Designing a nanobody against a Fido domain protein

The site on this Fido domain-containing protein from Deinococci poses a problem of mixed chemistry. Its helices display leucines, alanines and a phenylalanine, while neighboring loops offer polar and charged groups. A binder must cover the oily surface without stranding the polar groups away from water.

Target sequence: MTFFWKVAALGYLIIQNHGFSDANKRTALLAMETTLQWNGQYPKWSQETKTLTMKLVGAGHLSLEGLRFALLAACGYNVDQYDDLKEL

Starting nanobody sequence: QVQLVESGGGLVQAGGSLRLSCAASGYTSSIFIMGWFRQAPGKEREGVAAMESRGSSALYADSVKGRFTISRDKGKNTVYLQMDSLKPEDTATYYCAALSRGYGYYLFAQWGQGTQVTVSS

This is the structural model for those sequences.
Amino acid sequence: MTFFWKVAALGYLIIQNHGFSDANKRTALLAMETTLQWNGQYPKWSQETKTLTMKLVGAGHLSLEGLRFALLAACGYNVDQYDDLKEL
Amino acid sequence: QVQLVESGGGLVQAGGSLRLSCAASGYTSSIFIMGWFRQAPGKEREGVAAMESRGSSALYADSVKGRFTISRDKGKNTVYLQMDSLKPEDTATYYCAALSRGYGYYLFAQWGQGTQVTVSS
């Protein structure tokens, strides 16, 4: 499982395993953003965008793959052309 | 940017049907996911249905499965919510929402202004 898959899985599991609440959404966001930052990835997304993304995850309406693509996009990657083999 | 405009809300008797539309304009090729949320008075906004642009799968809240169908047009810039077998508890303001990528901030959330659905008993 490559880096962005692991970050998406981390956020997804926090939401799915601990129920849907504001605290769980904030914890999942913190975990994902902290992991991204420690690995040199600095997402550019507003609070409104973070909120909608996590609402979709919590509602079961954004897949794990969808969350990975959202994280890639937030970090400035072209998700249509992203090469998993070059991901570090 | 992407702009979202909902339509199709209204008053309907229980057991009836409505079809909501959400038209996206602007940089619509950048949309990852479009979907519907609803909010009843005194409650939090909850997810109803969504479609990811990269897949064919529609995802639904358990409370609406088998009654609501999300679909999209050929150009994929309008999504529809067909609501059948409506119940009074479906009464809410329905909001269209999208996640898209763009310039500047690389990922954007957009919300429509909402459309009212009222189901009378």

Numbering is sequential along each chain rather than by an antibody scheme. All structures and outcomes here are computed predictions of the interface, not measurements. Each step alters the working design, the best so far, and a replacement is carried forward only where stated.

Q: Binder L107, in CDR3, rests against the target's W45, T49, A70 and A74. Does L107→S make the binder less effective?

A: Yes, predicted binding is weaker. Serine keeps the backbone hydrogen bond to T49 but loses the side-chain packing, probably leaving a hydrophobic hollow unfilled.

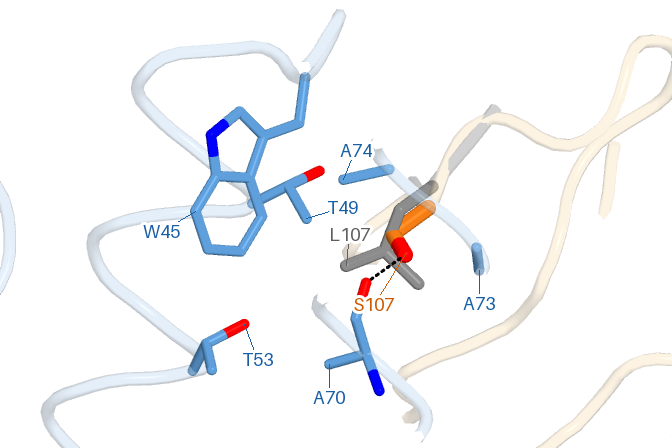
L107→S beside target W45, T49, A70 and A74, with the old side chain gray, the new one orange and target residues blue. Here and below, any dashes link polar atoms that lie close in one sampled model; the discussion ignores those that don't recur across predictions.

Q: Binder E52, in CDR2, touches target L62 and hydrogen-bonds to S63. Does E52→K help or harm?

A: It harms predicted binding. The pose shifts, and lysine meets the target's Y82 backbone and L85 instead, while binder I33 loses its contacts. Lysine probably cannot replace glutamate as a hydrogen-bond acceptor at S63.

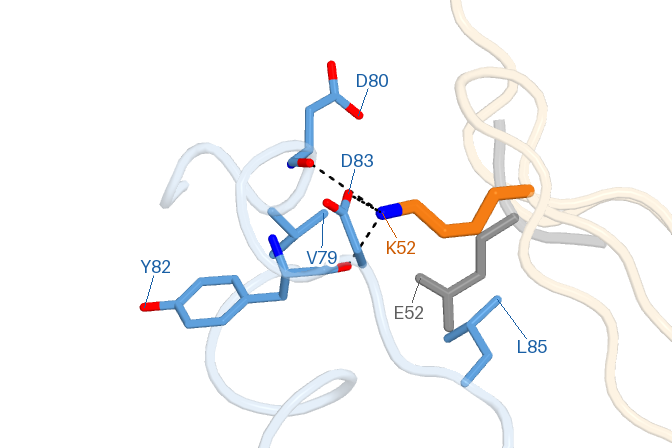
E52→K near target D80, Y82 and L85, with the old binder laid onto the new pose.

Q: Binder I33, in CDR1, lies against target L56 and L62. Could I33→V cost some grip?

A: No, the predicted grip tightens, and V33 joins the working design. Valine keeps only L62, and binder R54 loses its salt bridge to target D80, so the contacts do not explain the gain.

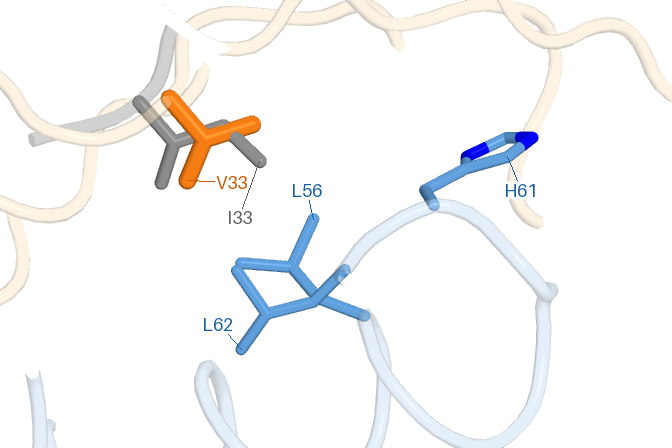
I33→V with target L56, H61 and L62.

Q: Binder Y106, in CDR3, now leans on target K44. Does Y106→G tighten or loosen the modelled complex?

A: It tightens the complex, and G106 is kept. Glycine makes a backbone-to-backbone hydrogen bond with target A73, and binder L107 gains one with K44. Shedding the side chain may let the loop settle closer.

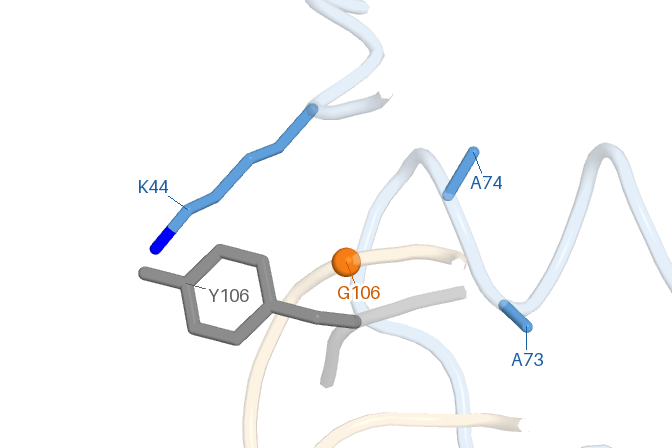
Y106→G with target K44, A73 and A74.

Q: Binder G106 bonds to the backbone of target A73. Does G106→D make the binder less effective?

A: Yes, in the prediction. Aspartate only grazes target K44 and A73, and both new backbone bonds disappear. Despite the nearby lysine, glycine's small size or flexibility seems worth more than a negative charge.

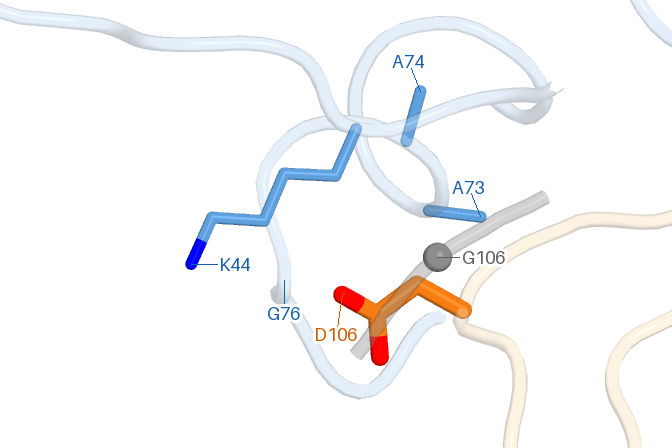
G106→D with target K44, A73, A74 and G76.

Q: Binder F32, in CDR1, contacts target F69, A73 and V79. Does F32→W help or harm?

A: It harms modelled binding. Tryptophan adds target A70, but binder L99 loses target T53 and binder L107 loses its bond to target K44. The larger ring may push CDR3 out of place.

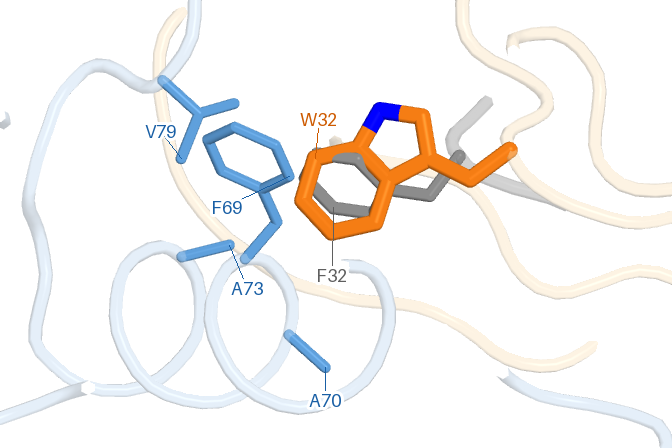
F32→W with target F69, A70, A73 and V79.

Q: Binder F32 touches target F69, A73 and V79, while binder S57, in CDR2, has no stable contact. Could F32→I/S57→R cost some grip?

A: No, the predicted grip tightens, and both are kept. Isoleucine sits against target F69 and A70, and arginine just brushes S63. A smaller residue may suit position 32, but this step cannot divide the credit.

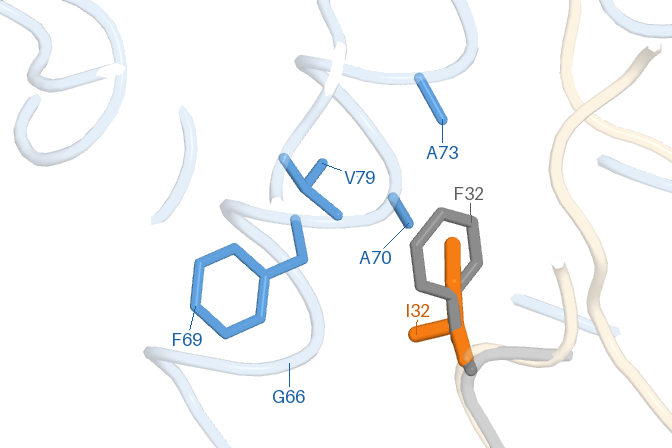
F32→I with target F69, A70, A73 and V79.

Q: Binder G104, in CDR3, grazes target G76. Does G104→Q tighten or loosen the modelled complex?

A: Neither, to any clear degree, so glycine stays. Glutamine likewise only skims G76 and probably points into solvent.

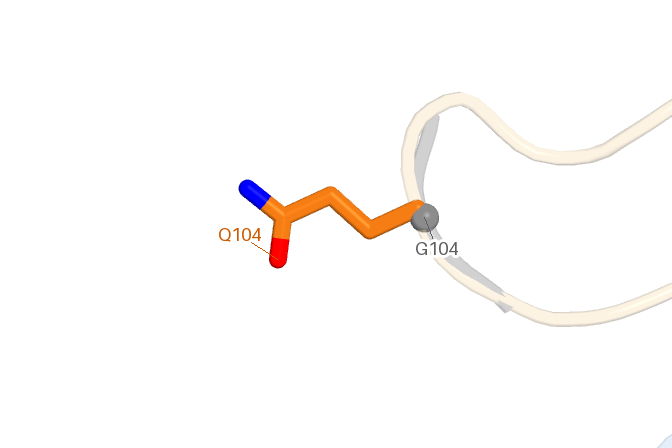
G104→Q, with no target residue near enough to draw.

Q: Binder L99, in CDR3, nestles against target L52, T53 and L56. Does L99→F make the binder less effective?

A: Yes, predicted binding is much weaker. Phenylalanine touches the same residues, but binder F37, A97 and A109 lose contact with target K55, L52 and E48, respectively. The ring probably props the binder away from this helix.

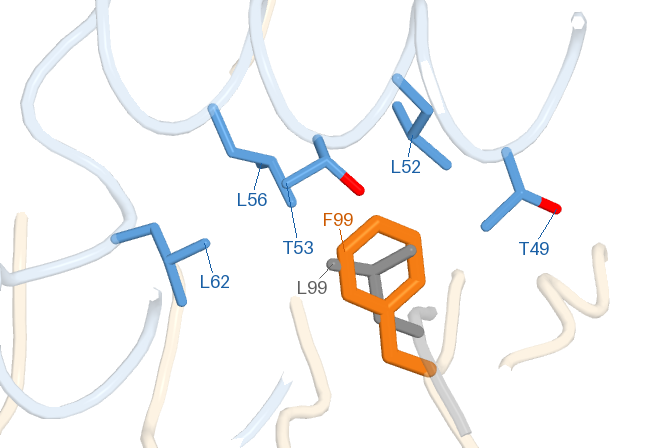
L99→F with target L52, T53 and L56.

Q: Binder A97, at the base of CDR3, touches target L52. Does A97→G help or harm?

A: It harms predicted binding. Glycine makes no lasting contact, and the design falls behind despite a new salt bridge between binder E44 and target K55. Alanine's methyl group probably helps bury L52.

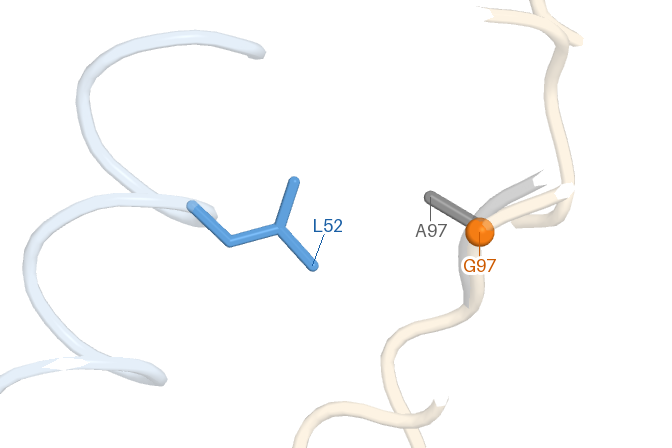
A97→G with target L52.

Q: Binder A50, in CDR2, sits against target H61. Could A50→N cost some grip?

A: No, the predicted grip stays about the same, and alanine remains. Asparagine adds contact with target L56 and a hydrogen bond to H61, perhaps only repaying the cost of taking its amide out of water.

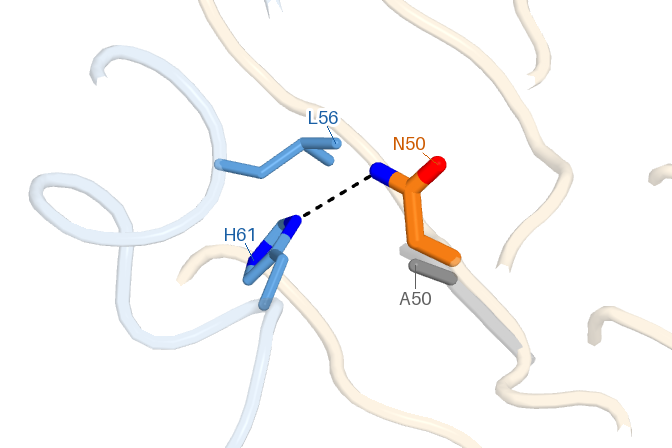
A50→N with target L56 and H61.

Q: Binder L107 contacts target W45, T49, A70 and A74 and bonds to the K44 backbone. Does L107→F tighten or loosen the modelled complex?

A: It loosens the complex greatly, although phenylalanine keeps these contacts and adds target A73. Taken with the serine result, this suggests a hollow that needs filling but suits leucine's shape better than a rigid ring.

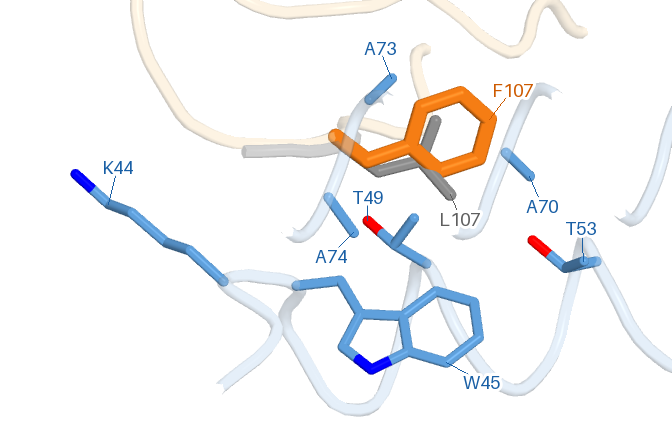
L107→F with target K44, W45, T49, A70, A73 and A74.

Q: Binder Y105, in CDR3, hydrogen-bonds to the target's Y42 backbone and lies along K44, C75 and G76. Does Y105→H make the binder less effective?

A: No, it is predicted to be about equally effective, and tyrosine stays. Histidine retains only G76, so the other contacts may contribute little.

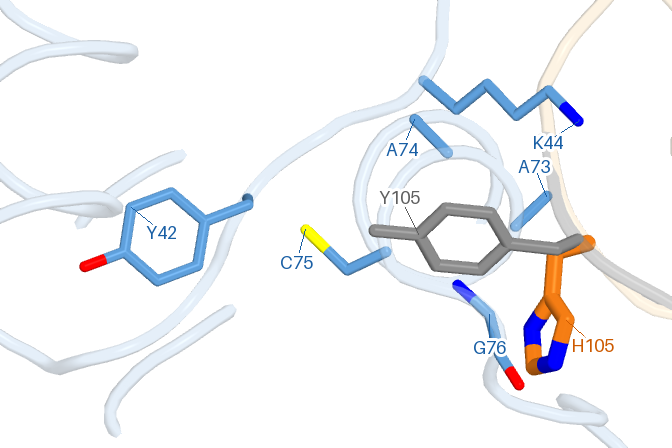
Y105→H with target Y42, K44, C75 and G76.

Q: Binder A98, in CDR3, makes only glancing contact with target L52. Does A98→R help or harm?

A: It helps predicted binding, and R98 is carried forward. Arginine itself hardly meets the target, but binder R54 gains contact with target Y82, and binder R101 with target N78. The benefit may be indirect, through loop positioning.

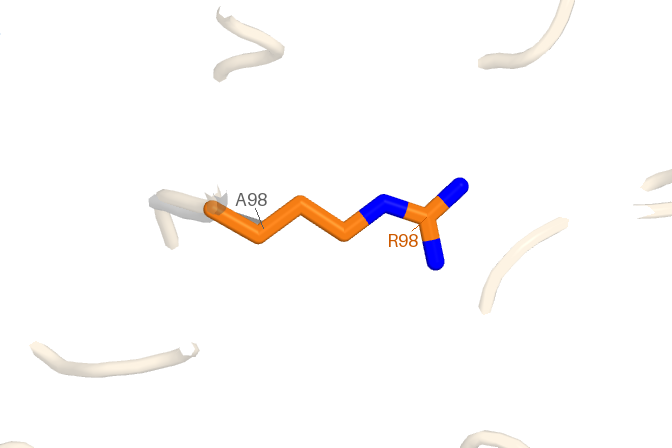
A98→R, with no target residue near enough to draw.

Q: Binder L99 lies against target L52, T53 and L56. Could L99→G cost some grip?

A: Yes, the predicted grip loosens sharply, and the complex cannot be placed with confidence, so its contacts are unknown. Since phenylalanine also fares badly, this spot appears to need a hydrophobic side chain of about leucine's size.

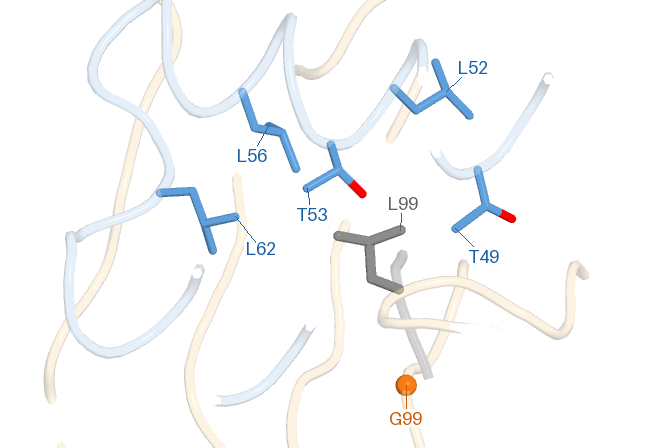
L99→G with target L52, T53 and L56.

Q: Binder A50 touches target H61. Does A50→P tighten or loosen the modelled complex?

A: It loosens the complex. Proline still touches H61, but backbone bonding to that histidine shifts from binder A61 to binder G47 and L59, and binder A97 loses target L52. Unlike alanine or asparagine, proline may distort this strand.

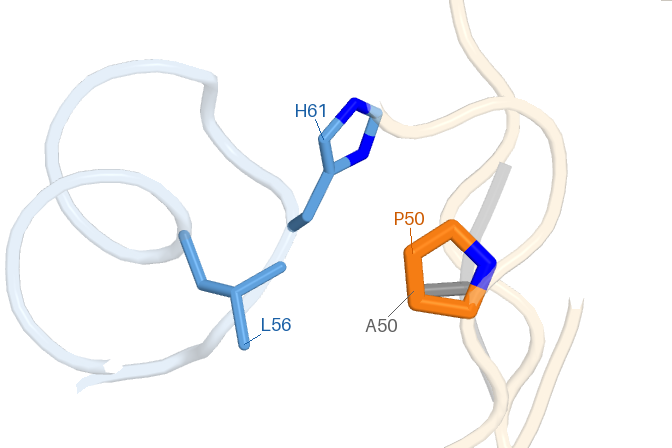
A50→P with target L56 and H61.

Q: Binder I32 contacts target F69, A70 and V79. Does I32→F make the binder less effective?

A: Yes, predicted binding is far weaker. Phenylalanine trades target A70 for A73, and binder R101 loses target N78. This isolates isoleucine's value in the working design and, with the tryptophan result, suggests that rings fit poorly here. The contribution of binder R57 remains unknown.

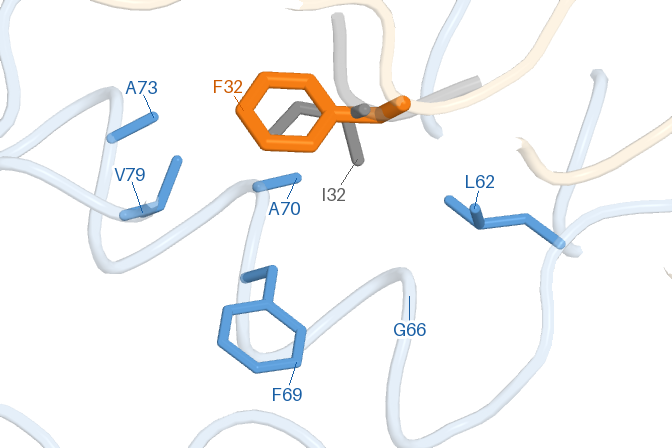
I32→F with target F69, A70, A73 and V79.

The best design overall carries F32→I/I33→V/S57→R/Y106→G/A98→R. It is predicted to bind far better than the starting nanobody, with a confidently modelled interface.

Final nanobody sequence: QVQLVESGGGLVQAGGSLRLSCAASGYTSSIIVMGWFRQAPGKEREGVAAMESRGSRALYADSVKGRFTISRDKGKNTVYLQMDSLKPEDTATYYCARLSRGYGYGLFAQWGQGTQVTVSS

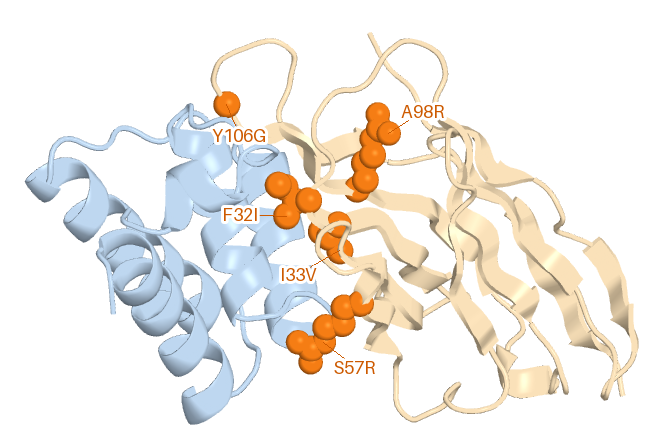
The final complex, with the target pale blue, the binder pale orange and side chains that differ from the start as orange spheres.

For this target, the predictions favor medium-sized aliphatic side chains at three binder positions: leucine at 99 against target L52, T53 and L56, leucine at 107 against target W45, T49, A70 and A74, and isoleucine at 32 against target F69, A70 and V79. Around these, they favor alanine at 97 on target L52, valine at 33 on target L62, glutamate at 52 bonded to target S63, glycine at 106 for close backbone contact, and arginine at 98, probably acting indirectly. Binder positions 104 and 105 tolerate glutamine and histidine, respectively, and 50 tolerates asparagine. The predictions argue against aromatic rings at 32, 99 and 107, shrinking 97, 99 or 107, lysine at 52, tyrosine or aspartate at 106, and proline at 50.